An antibody against this site on bacterial 5-hydroxyisourate hydrolase has to cover a chemically mixed surface. Leucine and valine side chains on the strands lie beside loops bearing threonine, tyrosine and charged groups, so the binder must bury nonpolar surface without leaving polar atoms unpaired.

Target sequence: MISTHILDTTKGVAAKGVAVTLEKQEGASWTKIGSDKTNADGRIVFDCPKVAGVYRLTFMVEDYFKGEEHFFMNTPIIFNIKNTERKYHVPMLLNPYGYSTYRGT

Starting antibody Fv: VH: EVQLVQSGAEVKKPGASVKVSCKASGYDDDMNLIHWVRQAPGQGLEWIGPIVLQDGYTTYRRKFQGRVTMTADTSTSTVYMELSSLRSEDTAVYYCARFNFTQRSLAYWGQGTLVTVSS VL: DVQVTQSPSSLSASVGDRVTITCRSSQSATDSDGNIGLSWYLHKPGKAPQLLIYEGSNRASGVPDRFSGSGSGTDFTLTISSLQPEDFATYYCQQIYNGTITFGQGTKVEIK

The two are predicted to dock like this:
């Protein structure tokens, strides 16, 4: 299970309606696992296989900031899962000119 | 239940620095946005700025830019606010408060830390 | 900078009175999605502030029904329908706007 939580630090709210795509690396290409939009609390939970490997979350922040000045286009975050017996949480702190992400607990 | 426990009262001379701690406990959310707010005697509440416990991301109200430094220690679930070049008008009770993203408000407050700046 | 002004700055009232406190902001607290970044707090000497109302009108958990919030845009109201002895406090409205928190100057409610 892989989840995310997006906070808009400029507006001081959960970032609702951000599209996020989860993919798994298969050889030289990426296989789509799921795609969803953040809920009112800024959250998505992806139901995914318990399979070790390299995963990519792509945050579609361009559309979230549409009509506002911003710097980043869509932001891919690539990470490695070795232990399949735990849940993984990958939050994002987001503003128009920057972001932070990390492995949550 | 969320608890925020702050460090004890401090007495400082003008020009010194003070570092106030705020330990978060009883809460498992891996995103904690903590705001610092102060109240000088006879005055209202005054916002200083936020810090994210998990990565130390912070911004400061312009008034405090250059005098305030906020840091975080995730291993102890503690945030710190350090105010330098203290003046008598910095005498206040300093609060940490946790932001609730569903309520968009400061739902949980520390007990406050009295900082007294006197000659 | 957002400026938030409460009215009145202080008042004296008797137990059982209806009390109304207003909050006016230089920036709308209601965004284009309908989200309201306006809250009300109670603050007693020697205690931490207590959240009363969030998002303009929602009562926080454990807050008695006599407290209500209303308003939108730049103008908000906190009402105490029947003042109780424990309601002696200073009341603050608070706006969040673009990540910046601004408090009103406070309204001190004293018993007559």
């Amino acid at each position: 299970m892989i989840s995310t939580h997006i906070l808009d630090t400029t507006k001081g709210v959960a970032a609702k309606g951000v599209a996020v795509t989860l993919e798994k690396q298969e050889g030289a290409s990426w296989t789509k696992i799921g795609s969803d939009k953040t809920n009112a609390d800024g959250r998505i939970v992806f139901d995914c296989p318990k399979v070790a490997g390299v995963y990519r979350l792509t945050f579609m922040v361009e559309d979230y900031f549409k009509g506002e000045e911003h710097f980043f286009m869509n932001t891919p975050i690539i990470f490695n899962i070795k232990n399949t017996e735990r849940k993984y949480h990958v939050p994002m702190l987001l503003n128009p000119y920057g972001y932070s992400t990390y492995r949550g607990t | 239940e969320v608890q925020l426990v702050q460090s004890g009262a401090e007495v400082k001379k003008p020009g010194a620095s003070v570092k106030v701690s705020c330990k978060a406990s009883g809460y498992d959310d891996d995103m904690n946005l903590i705001h610092w707010v102060r109240q000088a005697p006879g005055q209202g509440l005054e916002w200083i700025g936020p810090i994210v416990l998990q990565d130390g991301y912070t911004t400061y109200r312009r008034k405090f830019q250059g005098r305030v430094t906020m840091t975080a220690d995730t291993s102890t679930s503690t945030v710190y606010m350090e105010l330098s070049s203290l003046r008598s008008e910095d005498t206040a009770v300093y609060y940490c408060a946790r932001f609730n993203f569903t309520q968009r408000s400061l739902a949980y407050w520390g007990q406050g830390t009295l900082v007294t700046v006197s000659s | 900078d957002v400026q938030v002004t409460q009215s009145p700055s202080s008042l004296s009232a008797s137990v059982g009175d209806r009390v109304t406190i207003t909050c006016r902001s230089s920036q709308s607290a209601t965004d284009s999605d309908g989200n309201i970044g306006l809250s009300w707090y109670l603050h007693k000497p020697g205690k931490a502030p207590q959240l009363l109302i969030y998002e303009g009108s929602n009562r926080a958990s454990g807050v008695p029904d006599r407290f209500s919030g209303s308003g939108s845009g730049t103008d908000f109201t906190l009402t105490i329908s029947s003042l109780q002895p424990e309601d002696f406090a200073t009341y603050y409205c608070q706006q969040i706007y673009n990540g910046t928190i601004t408090f009103g100057q406070g309204t001190k409610v004293e018993i007559k």

Nothing here has been tested experimentally; all structures and effects on binding are a model's predictions. Numbering is sequential along each chain, and antibody residues are marked heavy or light.

## Trial 1: Heavy 54 and 101

Heavy Gln54 to Asn and heavy Phe101 to Met alter residues resting on target Tyr102 and Leu7, respectively. Predicted affinity is lower than for the starting design, which remains the running best. No reliable pose emerges, and either substitution could be responsible.

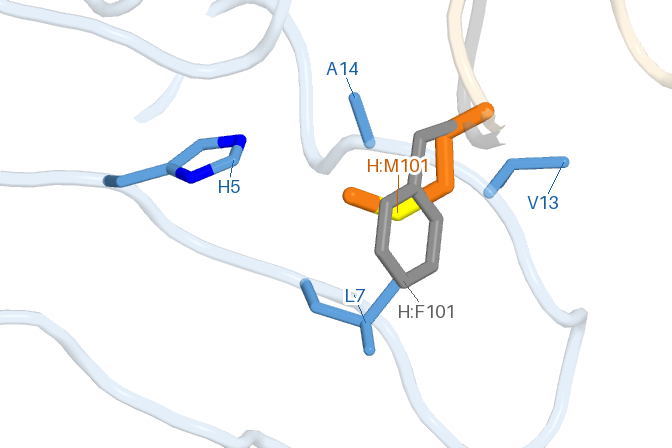
Heavy Phe101 to Met near target His5, Leu7, Val13 and Ala14, with the old side chain gray, the new one orange and target residues blue. Here and below, any dashes link polar atoms that lie close in one sampled model; the discussion ignores those that don't recur across predictions.

## Trial 2: Heavy 31 and light 98

Heavy Met31 to Leu accompanies light Asn98 to Gln. The methionine lies against target Leu7, Pro91 and Leu93, while the asparagine grazes target Thr10 and Lys11. The pair is predicted to weaken binding. The pose is uncertain, but branched leucine may fit the patch less well than flexible methionine.

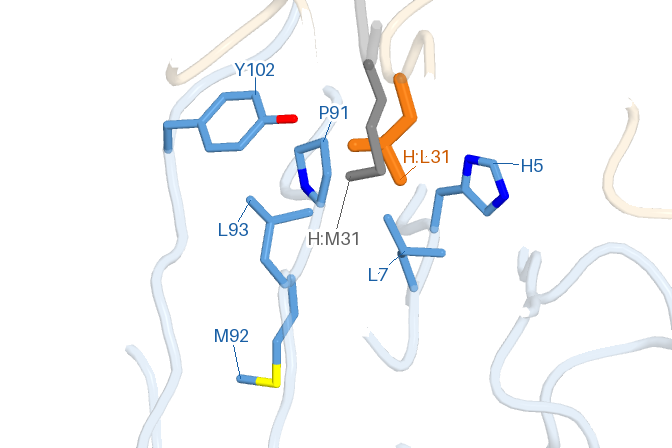
Heavy Met31 to Leu near target Leu7, Pro91 and Leu93.

## Trial 3: Heavy 99

Heavy Phe99 to Glu replaces a CDR-H3 ring that covers target Gly12. Predicted affinity is much lower, and the model cannot place the antibody reliably. Burying a carboxylate against glycine probably costs hydration with little in return.

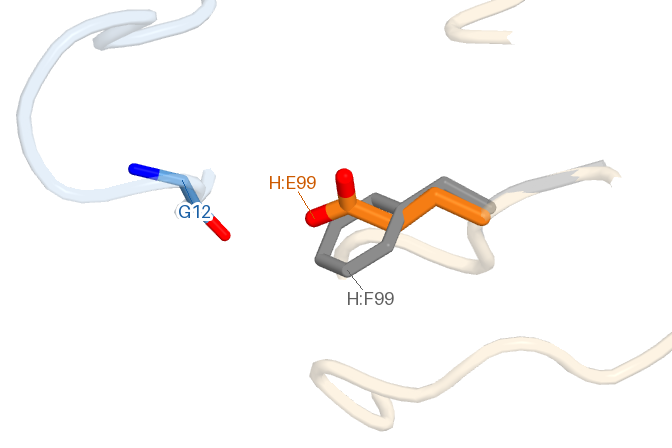
Heavy Phe99 to Glu beside target Gly12, overlaid on the earlier pose.

## Trial 4: Heavy 30 and 104

Heavy Asp30 to Arg is paired with heavy Arg104 to Trp. The aspartate hydrogen-bonds to target His89, and the arginine rests on target Val13. Together they are predicted to weaken binding greatly. Without a dependable pose, charge reversal and added bulk are both plausible causes.

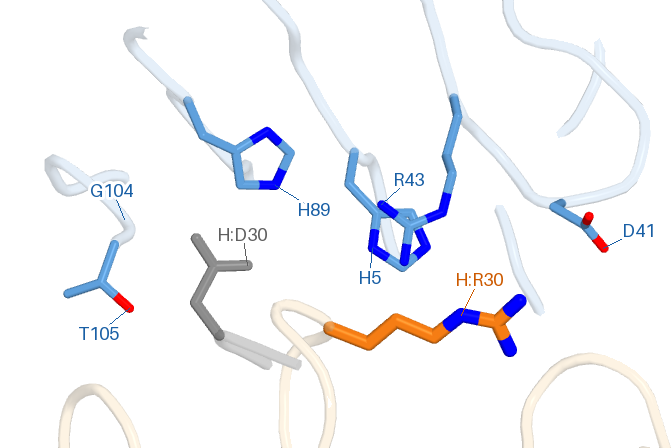
Heavy Asp30 to Arg near target His5, Arg43 and His89, overlaid on the earlier pose.

## Trial 5: Heavy 33

Heavy Leu33 to Gly removes a side chain with no persistent target contact. Predicted affinity is lower, and the pose is unresolved. Contacts do not explain this, although glycine may loosen CDR-H1.

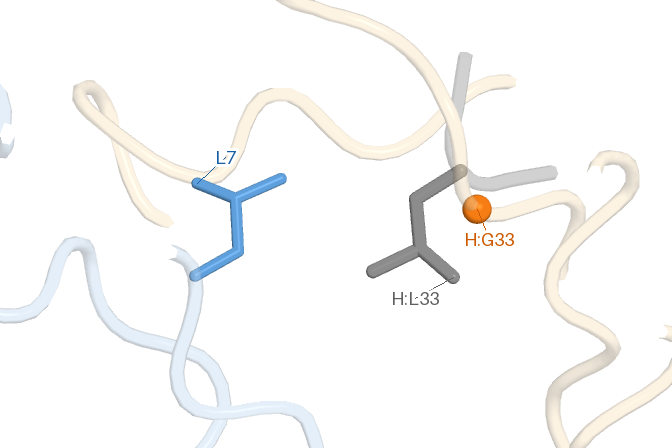
Heavy Leu33 to Gly near target Leu7.

## Trial 6: Heavy 54

Heavy Gln54 to Leu changes a CDR-H2 residue touching target Tyr102. The substitution is predicted to strengthen binding and enters the running best. Leucine reaches target Leu93 and Ser100 as well as Tyr102. Added nonpolar burial may outweigh the loss elsewhere of a salt bridge to target Arg43 and a hydrogen bond to target Asp41.

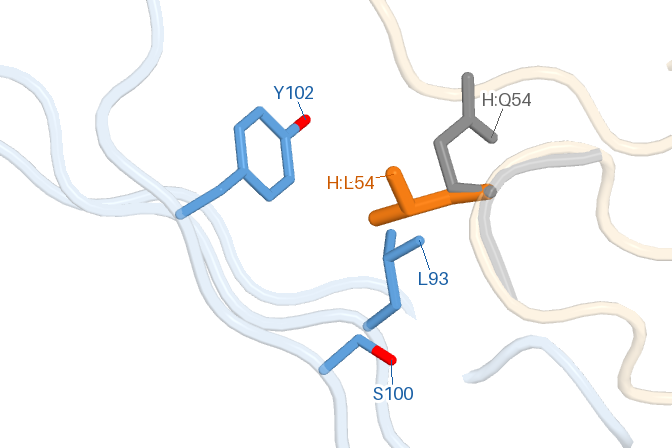
Heavy Gln54 to Leu near target Leu93, Ser100 and Tyr102, with the old binder overlaid on the new pose.

## Trial 7: Heavy 54

Heavy Leu54 to Tyr puts a ring where leucine meets target Leu93, Ser100 and Tyr102. Predicted affinity is far lower. No trustworthy pose results, and tyrosine may simply be too large here.

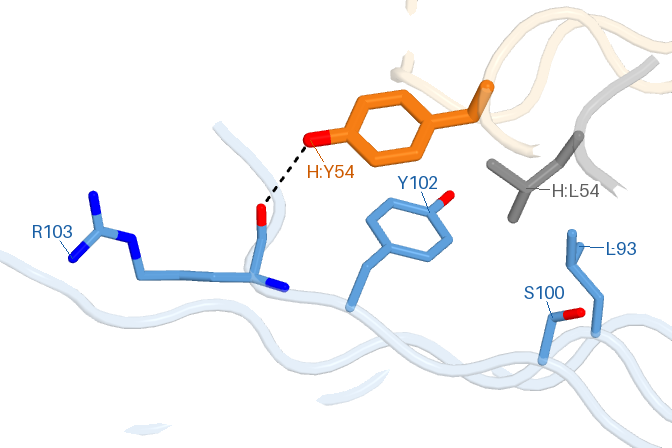
Heavy Leu54 to Tyr near target Leu93, Ser100 and Tyr102.

## Trial 8: Heavy 55 and 104

Heavy Asp55 to Ala removes a hydrogen-bond partner of target Ser100, while heavy Arg104 to Ser shortens the side chain on target Val13. Predicted affinity is essentially unchanged, so the running best stands. In a shifted pose, alanine touches target Tyr102 and serine only brushes Val13. A salt bridge from heavy Asp29 to target Arg43 may offset the losses.

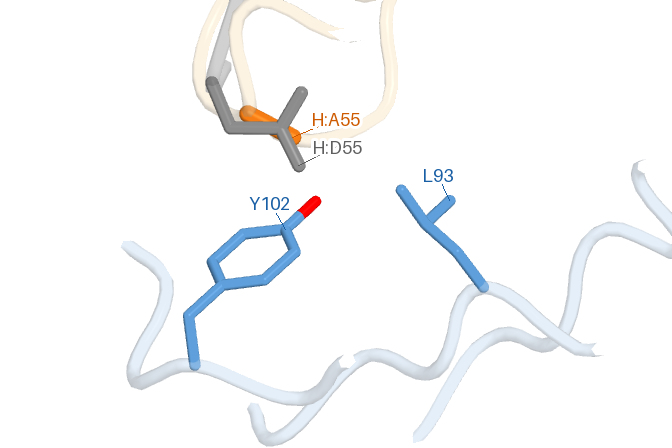
Heavy Asp55 to Ala near target Leu93 and Tyr102, with the old binder overlaid on the new pose.

## Trial 9: Heavy 104

Heavy Arg104 to Ser now trims the contact with target Val13 by itself. This is predicted to weaken binding sharply, and the pose becomes uncertain. The comparison suggests that heavy Ala55 cushions the loss of arginine in trial 8.

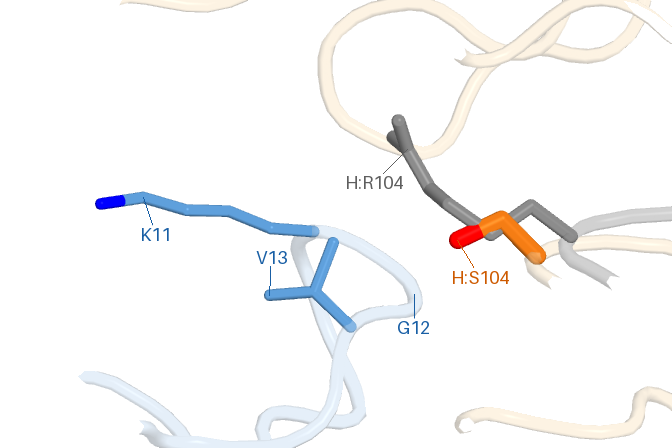
Heavy Arg104 to Ser near target Lys11, Gly12 and Val13.

## Trial 10: Heavy 104 and light 37

Heavy Arg104 to Ser, at target Val13, joins light Gly37 to Leu, at a CDR-L1 position lacking stable contact. The variant has lower predicted affinity. The pose shifts, and leucine meets Val13 as serine nearly leaves it, perhaps partly replacing the arginine's packing.

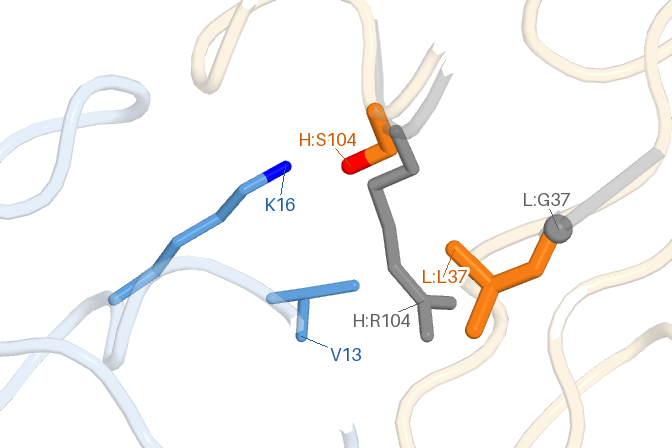
Heavy Arg104 to Ser and light Gly37 to Leu near target Val13 and Lys16, with the old binder overlaid on the new pose.

## Trial 11: Light 37

Light Gly37 to Leu alone adds bulk where glycine makes no lasting contact. Predicted affinity is lower. Leucine reaches target Val13, but the antibody moves, separating heavy Leu54 from target Leu93 and breaking the hydrogen bond between heavy Asp55 and target Ser100. The new contact seems to come at the expense of CDR-H2.

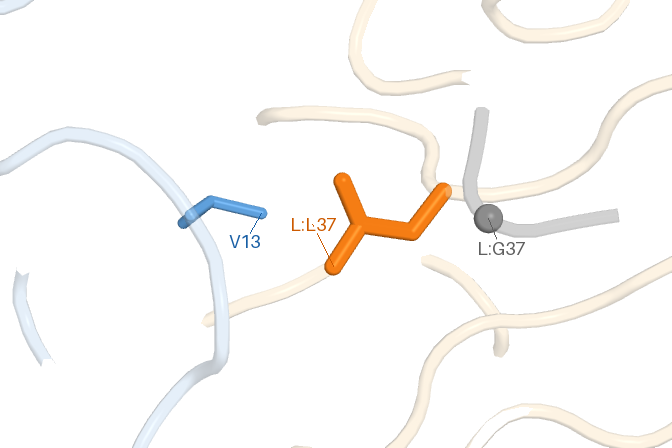
Light Gly37 to Leu beside target Val13.

## Trial 12: Heavy 30 and light 99

Heavy Asp30 to Phe comes with light Gly99 to Tyr. In the running best, the aspartate touches target Tyr102 and the glycine shares a backbone hydrogen bond with target Lys11. Predicted affinity is much lower, with no settled pose. Either ring might crowd the interface.

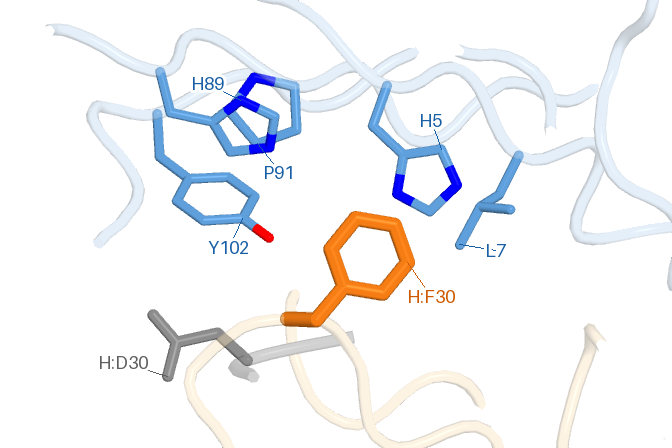
Heavy Asp30 to Phe near target His5, His89 and Tyr102, overlaid on the earlier pose.

## Trial 13: Heavy 55

Heavy Asp55 to Ala alone removes the carboxylate bonded to target Ser100. Predicted affinity stays about level, and the running best is retained. The pose shifts, bringing alanine onto target Tyr102 and heavy Tyr57 onto target Leu93, apparently an even exchange of hydrogen bonds for packing.

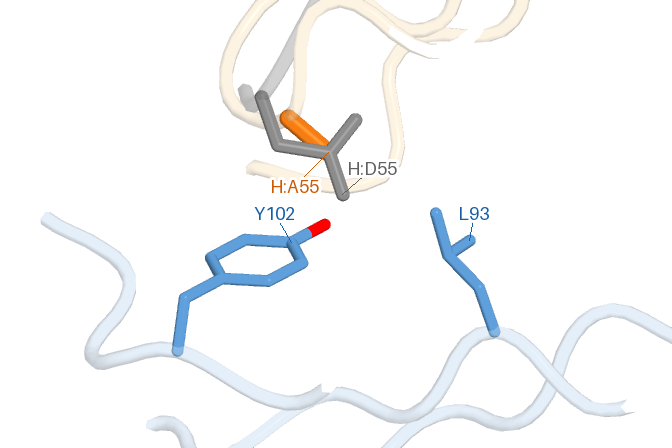
Heavy Asp55 to Ala near target Leu93 and Tyr102, with the old binder overlaid on the new pose.

## Trial 14: Heavy 31 and 54

Heavy Met31 to Ile is combined with heavy Leu54 to Gln. Methionine contacts target His5, Leu7, Pro91 and Leu93, and leucine contacts target Leu93, Ser100 and Tyr102. The combination is predicted to weaken binding greatly. Isoleucine gains Tyr102 but misses His5 and Pro91, while glutamine keeps only Tyr102, so thinner packing at both positions may contribute.

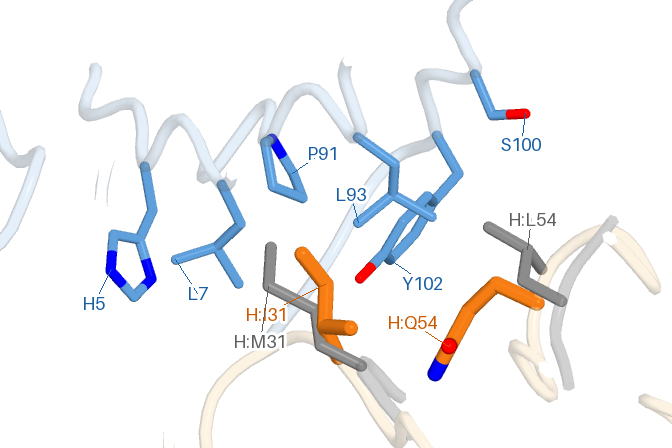
Heavy Met31 to Ile and heavy Leu54 to Gln near target His5, Pro91, Leu93 and Tyr102.

## Trial 15: Heavy 57 and 104

Heavy Tyr57 to Asn accompanies heavy Arg104 to Tyr. The original tyrosine lies along target Thr9, Thr10 and Asn95, hydrogen-bonding to Thr10, and the arginine covers target Val13. Predicted affinity is far lower. The pose is undetermined, and losing either contact could account for the result.

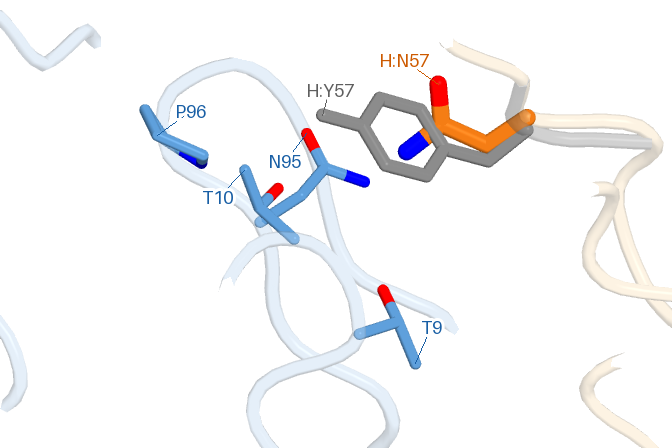
Heavy Tyr57 to Asn near target Thr9, Thr10 and Asn95, overlaid on the earlier pose.

## Trial 16: Heavy 55 and light 37

Heavy Asp55 to Ala and light Gly37 to Leu replace the partner of target Ser100 and a glycine without regular contact. Predicted affinity is higher, and both enter the running best. In a shifted pose, alanine meets target Tyr102, leucine meets target Val13, and heavy Leu33 reaches target Leu7. Neither substitution helps alone, so releasing the Ser100 bond may let the antibody settle where the new leucine fits.

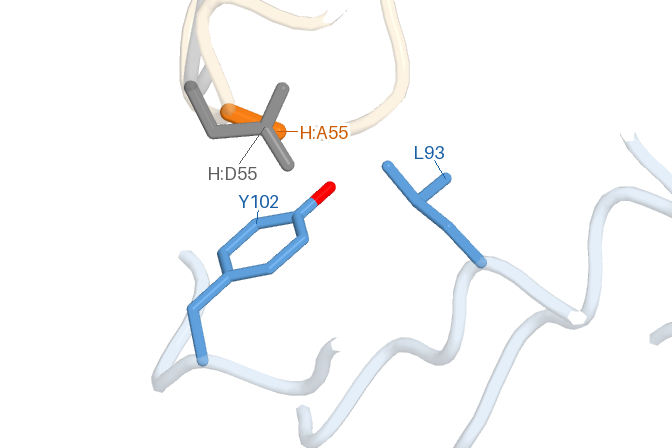
Heavy Asp55 to Ala near target Leu93 and Tyr102, with the old binder overlaid on the new pose.

## Trial 17: Heavy 54

Heavy Leu54 to Gln restores the starting residue where leucine now touches target Tyr102 and Gly104. This is predicted to strengthen binding and is carried forward. Glutamine stays on Tyr102, and heavy Asp30 gains a hydrogen bond to target His5. Because the position no longer contacts target Leu93, a polar side chain may now suit it better.

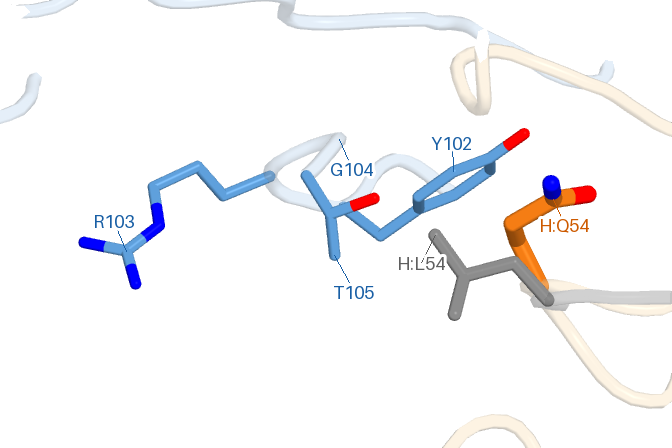
Heavy Leu54 to Gln near target Tyr102, Arg103, Gly104 and Thr105.

## Trial 18: Heavy 104

Heavy Arg104 to Tyr replaces a residue that rests on target Val13 and now hydrogen-bonds to the backbone of target Ala40. Predicted affinity is much lower. Tyrosine keeps the Val13 contact but loses that bond, and heavy Thr102 loses its bond to target Asp41. Packing alone seems unable to replace arginine's reach and polar tip.

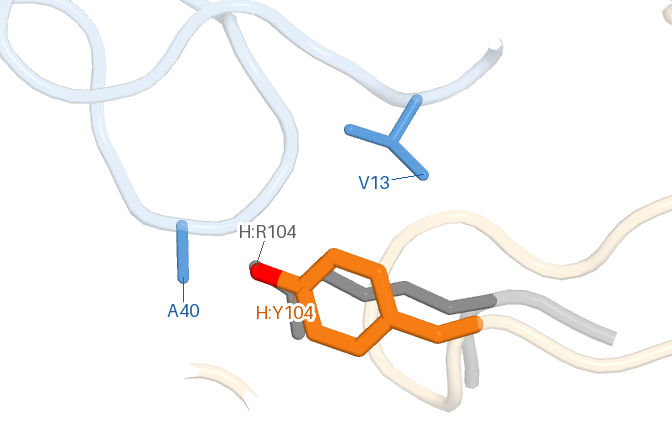
Heavy Arg104 to Tyr near target Val13 and Ala40.

## The resulting interface

The best design overall is that of trial 17. It differs from the start only by heavy Asp55 to Ala and light Gly37 to Leu, yet its predicted affinity is far higher.

Final sequence: VH: EVQLVQSGAEVKKPGASVKVSCKASGYDDDMNLIHWVRQAPGQGLEWIGPIVLQAGYTTYRRKFQGRVTMTADTSTSTVYMELSSLRSEDTAVYYCARFNFTQRSLAYWGQGTLVTVSS VL: DVQVTQSPSSLSASVGDRVTITCRSSQSATDSDGNILLSWYLHKPGKAPQLLIYEGSNRASGVPDRFSGSGSGTDFTLTISSLQPEDFATYYCQQIYNGTITFGQGTKVEIK

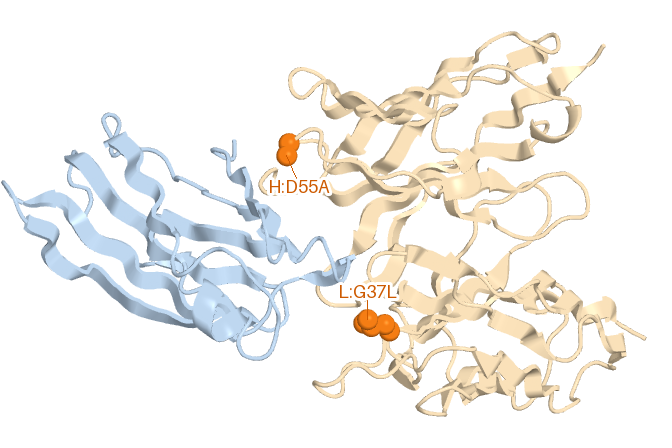
The final complex, with the target pale blue, the binder pale orange and side chains that differ from the start as orange spheres.

The predictions favor nonpolar cover over the target's strands. Heavy Met31, Leu33, Val52 and Tyr57 share target Leu7 and Leu93, heavy Phe101 lies on target His5 and Ala14, and heavy Phe99, heavy Arg104 and light Leu37 surround target Val13. Polar partners complete the modelled interface: heavy Asp28 and Asp30 pair with target Arg43, heavy Thr102 with target Asp41, heavy Arg104 with the backbone of target Ala40, and light Gly99 with the backbone of target Thr10 and Lys11.

Favored designs keep flexible methionine at heavy 31, an aromatic ring at heavy 99 and arginine at heavy 104, and introduce small heavy Ala55 and light Leu37 together. At heavy 54, the predictions prefer leucine when it can reach target Leu93 and glutamine in the shifted pose. They disfavor an acid at heavy 99, glycine at heavy 33, and tyrosine at heavy 54 or 104.